# A nanobody against an archaeal Lrp/AsnC regulator

An exposed β-strand edge needs backbone hydrogen-bond partners, while the side chains around it need a mixture of nonpolar cover and polar company. That is the problem at this site on an archaeal Lrp/AsnC family transcriptional regulator, where a strand runs beside a helix and a loop. All structures and binding effects here are computed, not measured, and may be mistaken.

Target sequence: MLSAYVLINTEAGKEKEVLDSLNSNDSVVDVSIVYGQYDLIAKVFLDDASDLPSFIMETIRPIGGITGTSTLLAAYDPSSA

Starting nanobody: QVQLQESGGGLVQPGGSLRLSCAASGDFDKISIVGWYRQAPGHQRELVAVKINSDTTKYTESVKGRFTISRDNARKMVYLQMNSLKPEDTAVYYCNADRRLDGSYYYNYRYYWGQGTQVTVSS

Co-folded model of the target and the binder:
């Protein structure tokens, strides 16, 4: 089990739709619309790092309105199992 | 920047074949991942096929053995060969490309989408 933070940019006005889509996914622990260079940040739990490409391509990319992502793997997350 | 335009959709009978084409303009050499997604009425958009590099291709289970994704870098084209078509393949098909923004274990992507092409499988 590891956690990742997916930083997400969207088309203008799509932030709420993207947030709602992310909240419906069981791997998404938390998601927020944020200020700054990115529009949303999502914390996700994965079984291991090799699952990250499939998660991005099969779960994140189908969501309409996303224009790009940046992913950070947690080096340490005391809340993950 | 990259712009994508799909073509080749249409009406076809069950068991038939179609070849979808996706013409890319702009800096196609920077595109590391190409794919096809589809959306049927009342459904979420779903992955159909993705080609990550020359050796890695993934398909959703319902199309394995029937669909083939390919890429022609010289012509800046992405293709989806669809054989043995079924009514459940009816959807708008979207070409997708991304540009990996770094080469690290952290995936940073800029997504490019086409406008979509309709495929209808019905007698």
């Amino acid at each position: 089990m590891l956690s990742a933070y997916v930083l997400i940019n969207t088309e203008a006005g799509k932030e709420k739709e993207v947030l709602d889509s992310l909240n419906s996914n069981d791997s998404v622990v938390d998601v927020s619309i944020v200020y700054g260079q990115y529009d949303l940040i999502a914390k996700v739990f994965l079984d291991d790092a090799s699952d990250l490409p499939s998660f991005i391509m099969e779960t994140i990319r189908p969501i309409g309105g996303i224009t790009g992502t940046s992913t950070l793997l947690a080096a340490y997350d005391p809340s993950s199992a | 920047q990259v712009q994508l335009q799909e073509s080749g959709g249409g009406l076809v009978q069950p068991g038939g074949s179609l070849r979808l084409s996706c013409a890319a303009s702009g800096d196609f050499d920077k595109i590391s991942i190409v794919g096809w997604y589809r959306q049927a009425p009342g459904h979420q958009r779903e992955l159909v096929a993705v080609k990550i590099n020359s050796d890695t291709t993934k398909y959703t289970e319902s199309v394995k053995g029937r669909f083939t994704i390919s890429r022609d870098n010289a012509r800046k084209m992405v293709y989806l060969q669809m054989n043995s078509l079924k009514p459940e393949d009816t959807a708008v098909y979207y070409c997708n490309a991304d540009r990996r923004l770094d080469g690290s274990y952290y995936y940073n992507y800029r997504y490019y989408w086409g406008q979509g092409t309709q495929v209808t499988v019905s007698s």

Numbering is sequential along each chain rather than by an antibody scheme. The binder's CDR3 loop initially pairs with target Thr67, Thr69 and Thr71, while its other loops and framework meet the region around target Met57 and Arg61. Each step makes substitutions in the template, the best binder so far.

## Step 1: I33M, N53S, N108W

The likely effect of I33M, N53S and N108W is that binding gets neither stronger nor weaker. In the template, Ile33 rests on target Met57, Asn108 hydrogen-bonds to target Ser70, and Asn53 has no steady partner. The variant cannot be placed reliably, so what the larger side chains touch is unknown. The template stays.

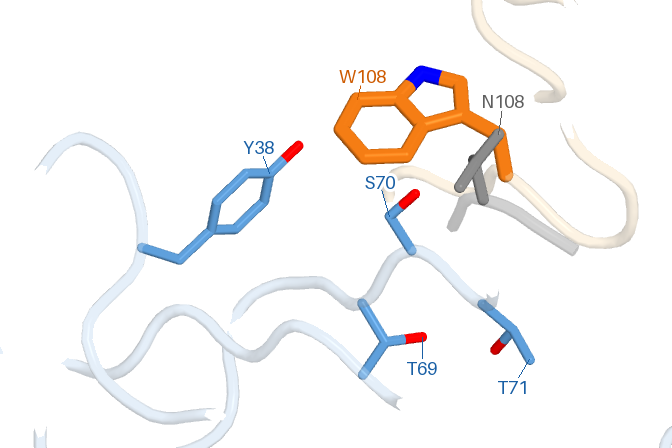
N108W, with the old side chain gray, the new one orange, and target Tyr38, Thr69, Ser70 and Thr71 blue. In every panel, a dashed line is a polar contact in that particular model; the text goes by what most predictions agree on, which may be fewer bonds.

## Step 2: N108E, Y111R

Upon N108E and Y111R, the complex is predicted to form less readily. Binder Tyr111 lies against target Arg61, Ile66 and Thr67, so an arginine there may be repelled by Arg61. Glu108 could also disturb the bond to target Ser70. No dependable pose settles this, and both are dropped.

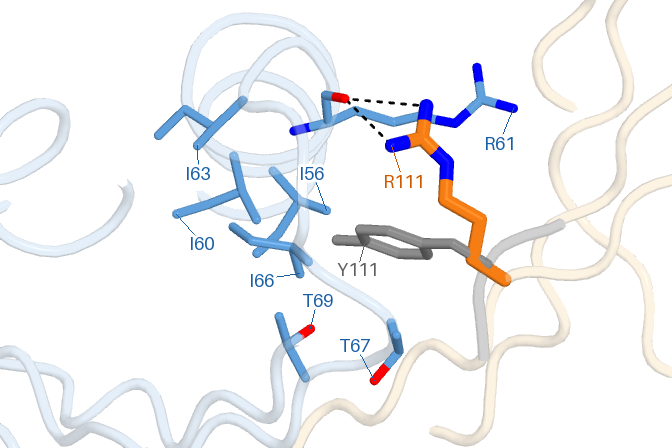
Y111R near target Arg61, Ile66 and Thr67.

## Step 3: Y105I, Y106K, Y107H

Making Y105I, Y106K and Y107H within CDR3 is expected to disfavor binding. The template's Tyr106 covers target Thr71 and Leu72, Tyr107 covers target Leu52 and Pro53, and Tyr105 grazes target Leu73. Lost aromatic packing is a possible cause, though the variant's placement is uncertain. None is kept.

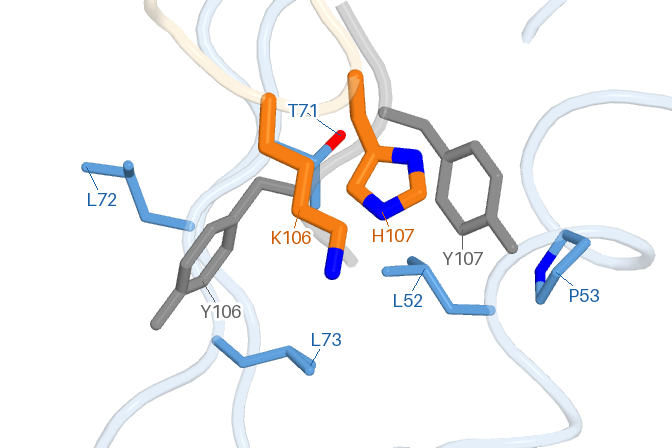
Y107H and Y106K near target Leu52, Pro53, Thr71 and Leu72.

## Step 4: D98W, Y105L

The predicted effect of D98W and Y105L is weaker binding. Binder Asp98 forms a salt bridge with target Arg61, which tryptophan cannot make and might crowd. Without a trustworthy pose, charge, bulk and the change at 105 cannot be separated. The template stands.

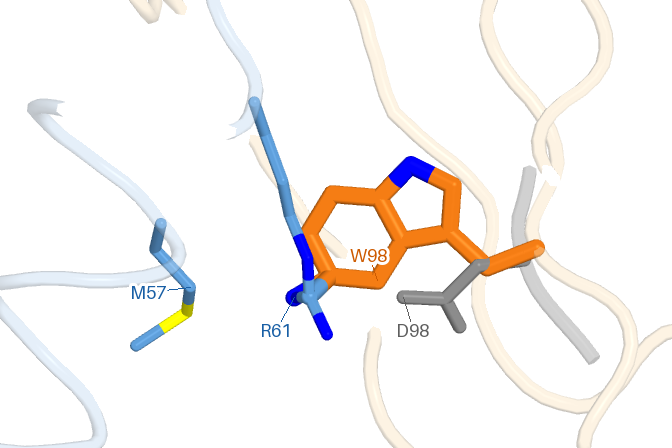
D98W beside target Met57 and Arg61.

## Step 5: N96L, Y105N

Upon N96L and Y105N, the complex is expected to form less readily. Leucine cannot reproduce the hydrogen bond from binder Asn96 to target Arg61, and Asn105 replaces a ring that makes only slight contact. Arg61 may need its polar partner, but the new geometry is unresolved. Both are discarded.

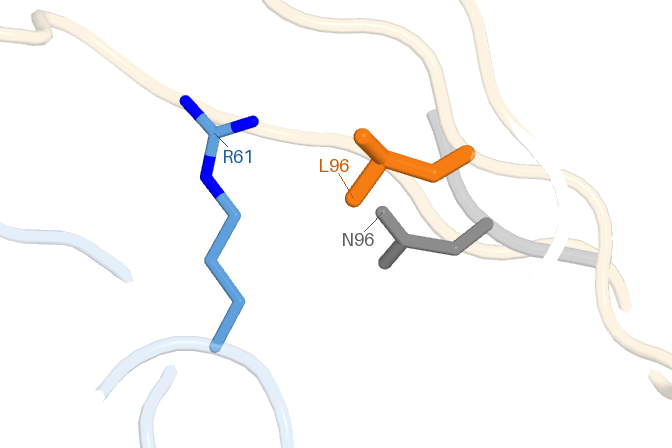
N96L beside target Arg61.

## Step 6: I33N, Y107E

Introducing I33N and Y107E is predicted to favor binding strongly. Asn33 only brushes target Met57, where isoleucine packed. Glu107 gives up target Leu52 and Pro53 but keeps the backbone bond to Thr71.

Elsewhere, binder Tyr105 reaches target Leu7 and hydrogen-bonds to Tyr38, and binder Arg45 bonds to the backbone of target Pro62. Binder Asn108 and Tyr109 lose packing on target Ser70 and Ile56, respectively. Since both substituted positions shed contacts, the gain may come from the loop resettling. This variant becomes the template.

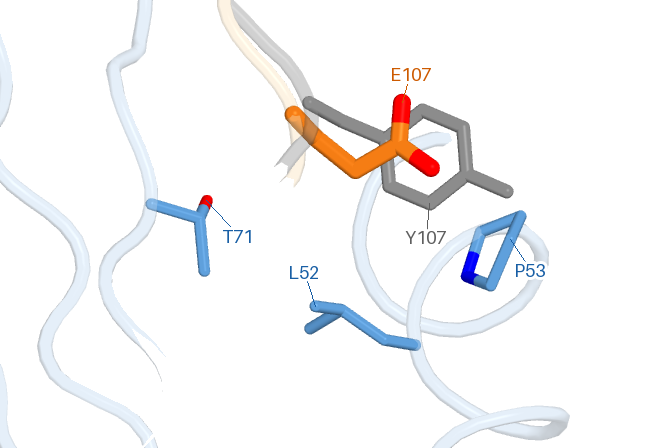
Y107E near target Leu52, Pro53 and Thr71.

## Step 7: Y105S, E107Y, Y111Q

The expected effect of Y105S, E107Y and Y111Q is that binding gets weaker. Ser105 loses all steady contact, including target Leu7 and Tyr38. Tyr107 trades the backbone bond to target Thr71 for packing on Leu52 and Leu73. Gln111 hydrogen-bonds to target Arg61 and Ile66 but no longer pairs with Thr67. The new contacts apparently fail to repay these losses, and the template stays.

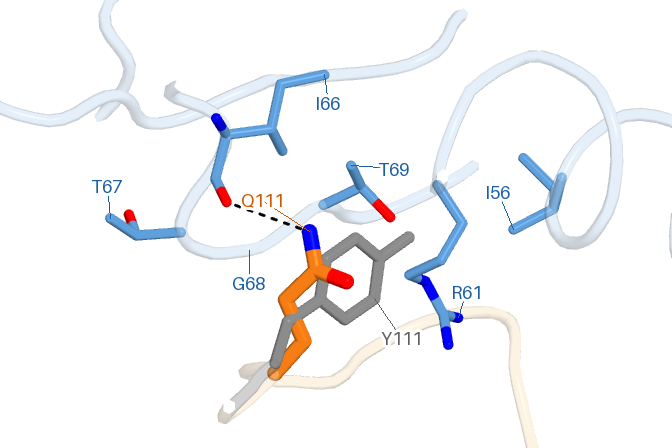
Y111Q among target Arg61, Ile66, Thr67 and Thr69.

## Step 8: D98E, E107Y

Upon D98E and E107Y, the modelled complex forms far less readily. Glu98 keeps the charge that pairs with target Arg61 but is longer, and Tyr107 may unsettle the backbone bond to target Thr71. Both ideas are tentative because no reliable pose emerges. Neither substitution is kept.

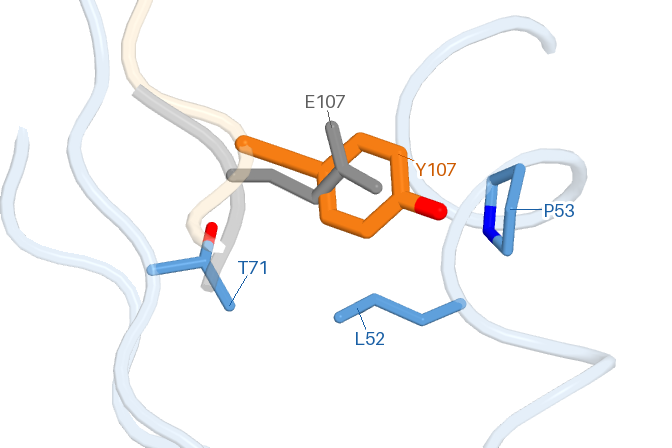
E107Y near target Leu52, Pro53 and Thr71.

## Step 9: Y106Q, N108W

Placing Y106Q and N108W within CDR3 is computed to favor binding. Where Asn108 hydrogen-bonded to target Ser70, Trp108 spreads over target Leu7, Ile8, Asn9, Tyr38 and Gly68 through Ser70. Gln106 rests on target Ser70, giving up its predecessor's contacts with Leu52, Leu73 and the Thr71 backbone. Binder Tyr105 leaves target Leu7 and Tyr38.

The broad indole plausibly covers this sheet face better. However, N108W also appears in the neutral step 1, so context seems to matter. Both substitutions enter the template.

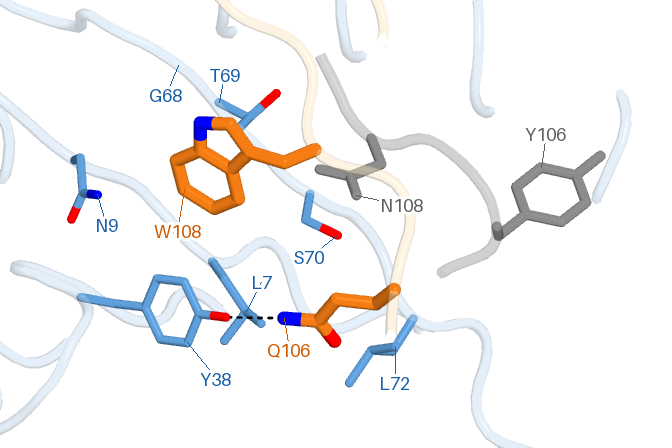
N108W and Y106Q near target Leu7, Asn9, Tyr38 and Ser70.

## Step 10: W108F, Y109N, Y111K

The predicted effect of W108F, Y109N and Y111K is much weaker binding. Phenylalanine offers less surface than tryptophan, Asn109 alters a residue paired with target Thr69, and Lys111 could bring positive charge near target Arg61. The variant has no credible pose to test these ideas against, and it is dropped.

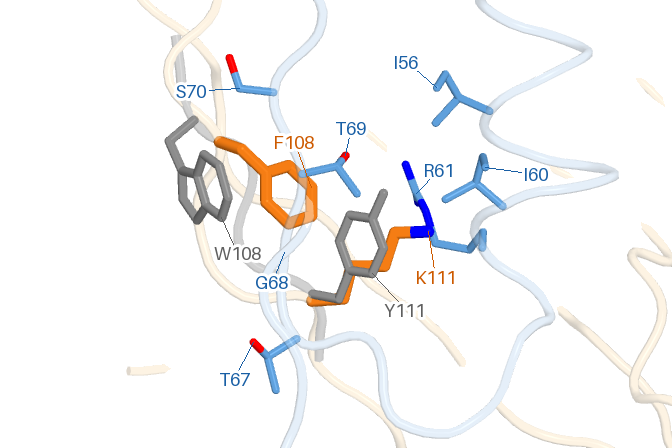
W108F and Y111K laid onto the template's pose, near target Arg61, Thr67 and Ser70.

## Step 11: F28I, W108R

Upon F28I and W108R, the complex is predicted to form less readily. Binder position 28 has no steady contact before or after. Arg108 retains only target Ser70 from the tryptophan's patch, which probably explains the decline even though binder Glu107 regains backbone pairing with target Thr71. The template is unchanged.

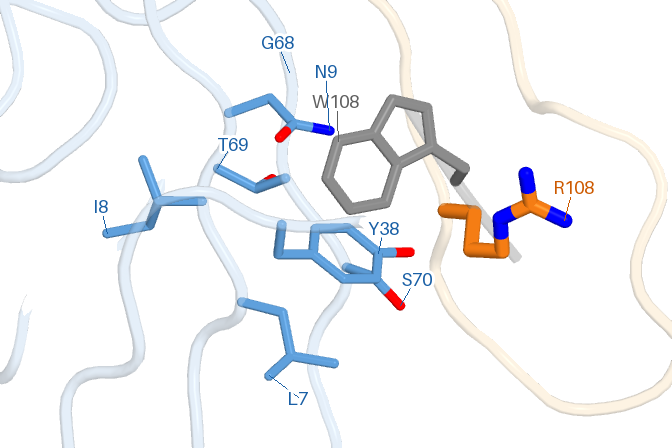
W108R near target Leu7, Asn9, Tyr38 and Ser70.

## Step 12: N33Y, I52F, Y111I

Together, N33Y, I52F and Y111I are expected to disfavor binding strongly. Tyr33 loses touch with target Met57, while Phe52 maintains that contact. Ile111 keeps the backbone bond to target Thr67 but loses Ile66 and Thr69, including the hydrogen bond to the latter. Tyrosine's reach may therefore matter alongside strand pairing. All three are dropped.

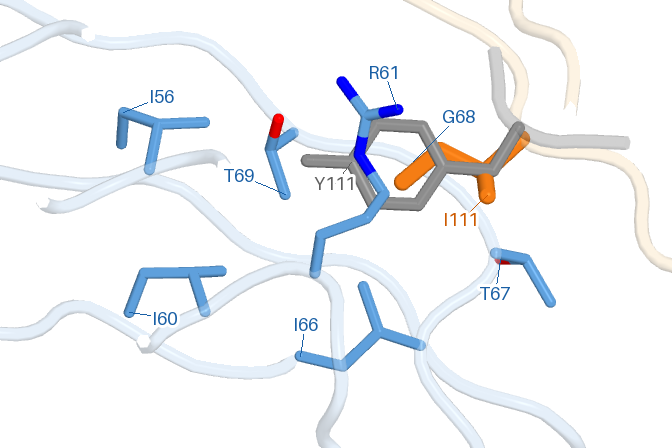
Y111I among target Arg61, Ile66, Thr67 and Thr69.

## Step 13: E107Y, W108N

The computed effect of E107Y and W108N is that binding gets much weaker. Tyr107 exchanges a backbone bond to target Ser70 for one to Thr71 and touches Leu52. Asn108 reaches only target Ser70, again suggesting that uncovering the Leu7 and Tyr38 patch is costly. Neither reversion is kept.

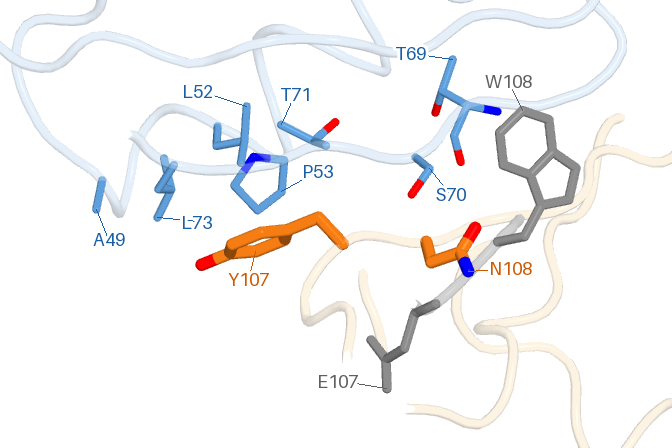
W108N and E107Y near target Leu52, Ser70 and Thr71.

## Step 14: I52H, W108Q, Y111V

Upon I52H, W108Q and Y111V, the complex is expected to form less readily. His52 scarcely reaches target Met57, which also loses binder Asn33 and Val50. Gln108 hydrogen-bonds to target Tyr38 but packs only against Ser70. Val111 loses target Ile66 and Thr69, and binder Asn96 releases target Arg61. Thinner packing throughout is the probable cause, and the template stays.

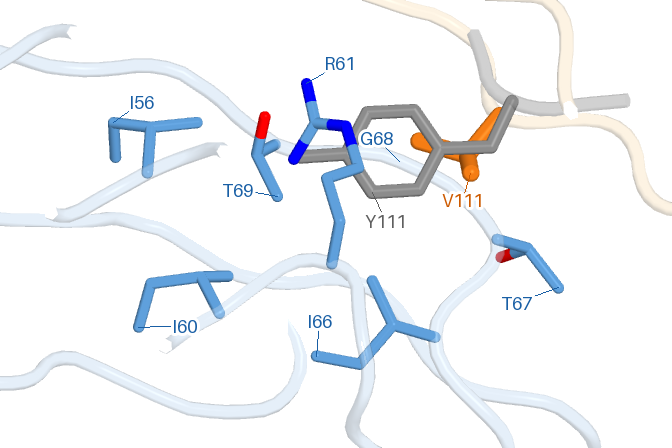
Y111V among target Arg61, Ile66, Thr67 and Thr69.

## Step 15: D98A, D102G, Q106W

Making D98A, D102G and Q106W within CDR3 is predicted to favor binding. Ala98 forfeits the salt bridge to target Arg61, but binder Asn33 shifts from target Met57 to hydrogen-bond with that arginine. Binder Trp113 gains packing on target Pro62. Trp106 only skims target Ser70 and Leu72, and position 102 still has no steady contact.

These contacts do not clearly explain the gain, although they suggest that the salt bridge is dispensable in this setting. All three substitutions are carried forward.

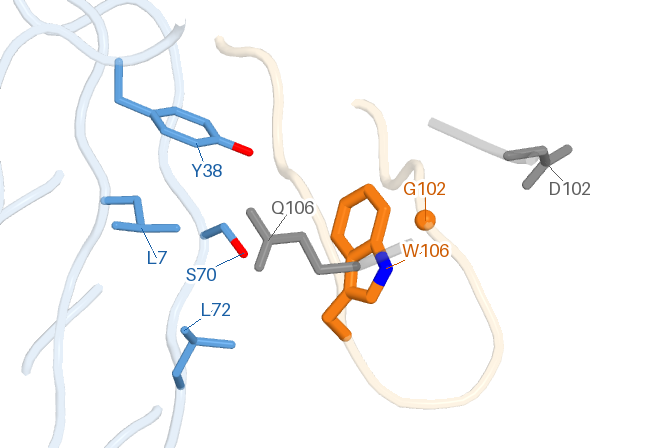
Q106W and D102G, with target Leu7, Tyr38, Ser70 and Leu72.

## Step 16: K58I, Y109P

The expected effect of K58I and Y109P is much weaker binding. Isoleucine cannot form binder Lys58's salt bridge to target Glu58. Proline lacks an amide hydrogen and may break the backbone pairing of binder position 109 with target Thr69. The variant cannot be placed with confidence, so either could be responsible, and the template stands.

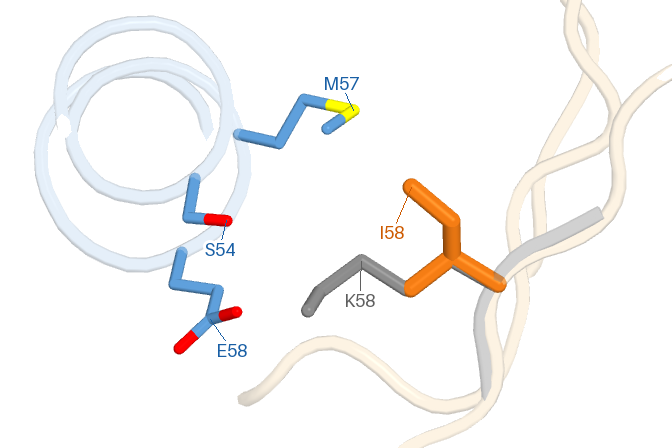
K58I laid onto the template's pose, near target Ser54, Met57 and Glu58.

## The resulting design

The best design is the template from step 15: QVQLQESGGGLVQPGGSLRLSCAASGDFDKISNVGWYRQAPGHQRELVAVKINSDTTKYTESVKGRFTISRDNARKMVYLQMNSLKPEDTAVYYCNAARRLGGSYWEWYRYYWGQGTQVTVSS

It carries I33N, D98A, D102G, Y106W, Y107E and N108W relative to the start. Its predicted binding is far better, and its modelled interface is moderately confident.

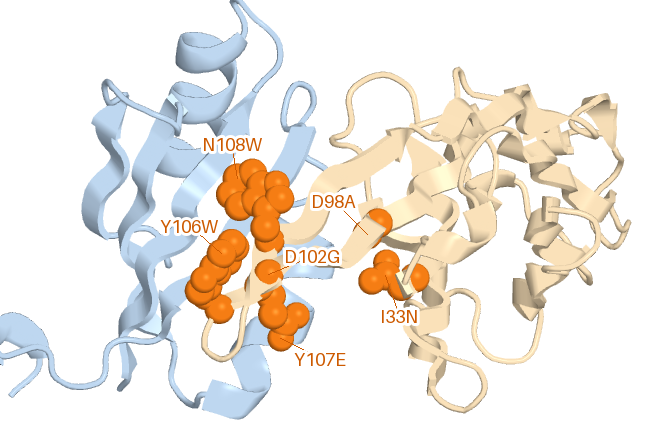
The final complex, with the target pale blue, the binder pale orange, and side chains that differ from the start as orange spheres.

## What this target wants

The predictions favor a CDR3 whose backbone at 107, 109 and 111 bonds along the target strand from Thr67 to Ser70. They favor tryptophan at 108, covering target Leu7 and Tyr38, and tyrosine at 111, spanning target Arg61 and Thr69. Glutamate at 107 accompanies a large gain, and every variant restoring tyrosine there fares worse.

Around target Arg61, the favored design offers neutral hydrogen-bond partners, Asn33 and Asn96, with a small residue at 98. Binder Val50 and Ile52 give target Met57 nonpolar cover, and binder Lys58 pairs with target Glu58. Framework Tyr37, Arg45 and Trp113 surround target Pro62.

The predictions disfavor smaller or positively charged residues at binder positions 108 and 111, proline or asparagine at 109, leucine at 96, and side chains larger than aspartate at 98. Every step combines substitutions, so each preference for a single position remains an inference.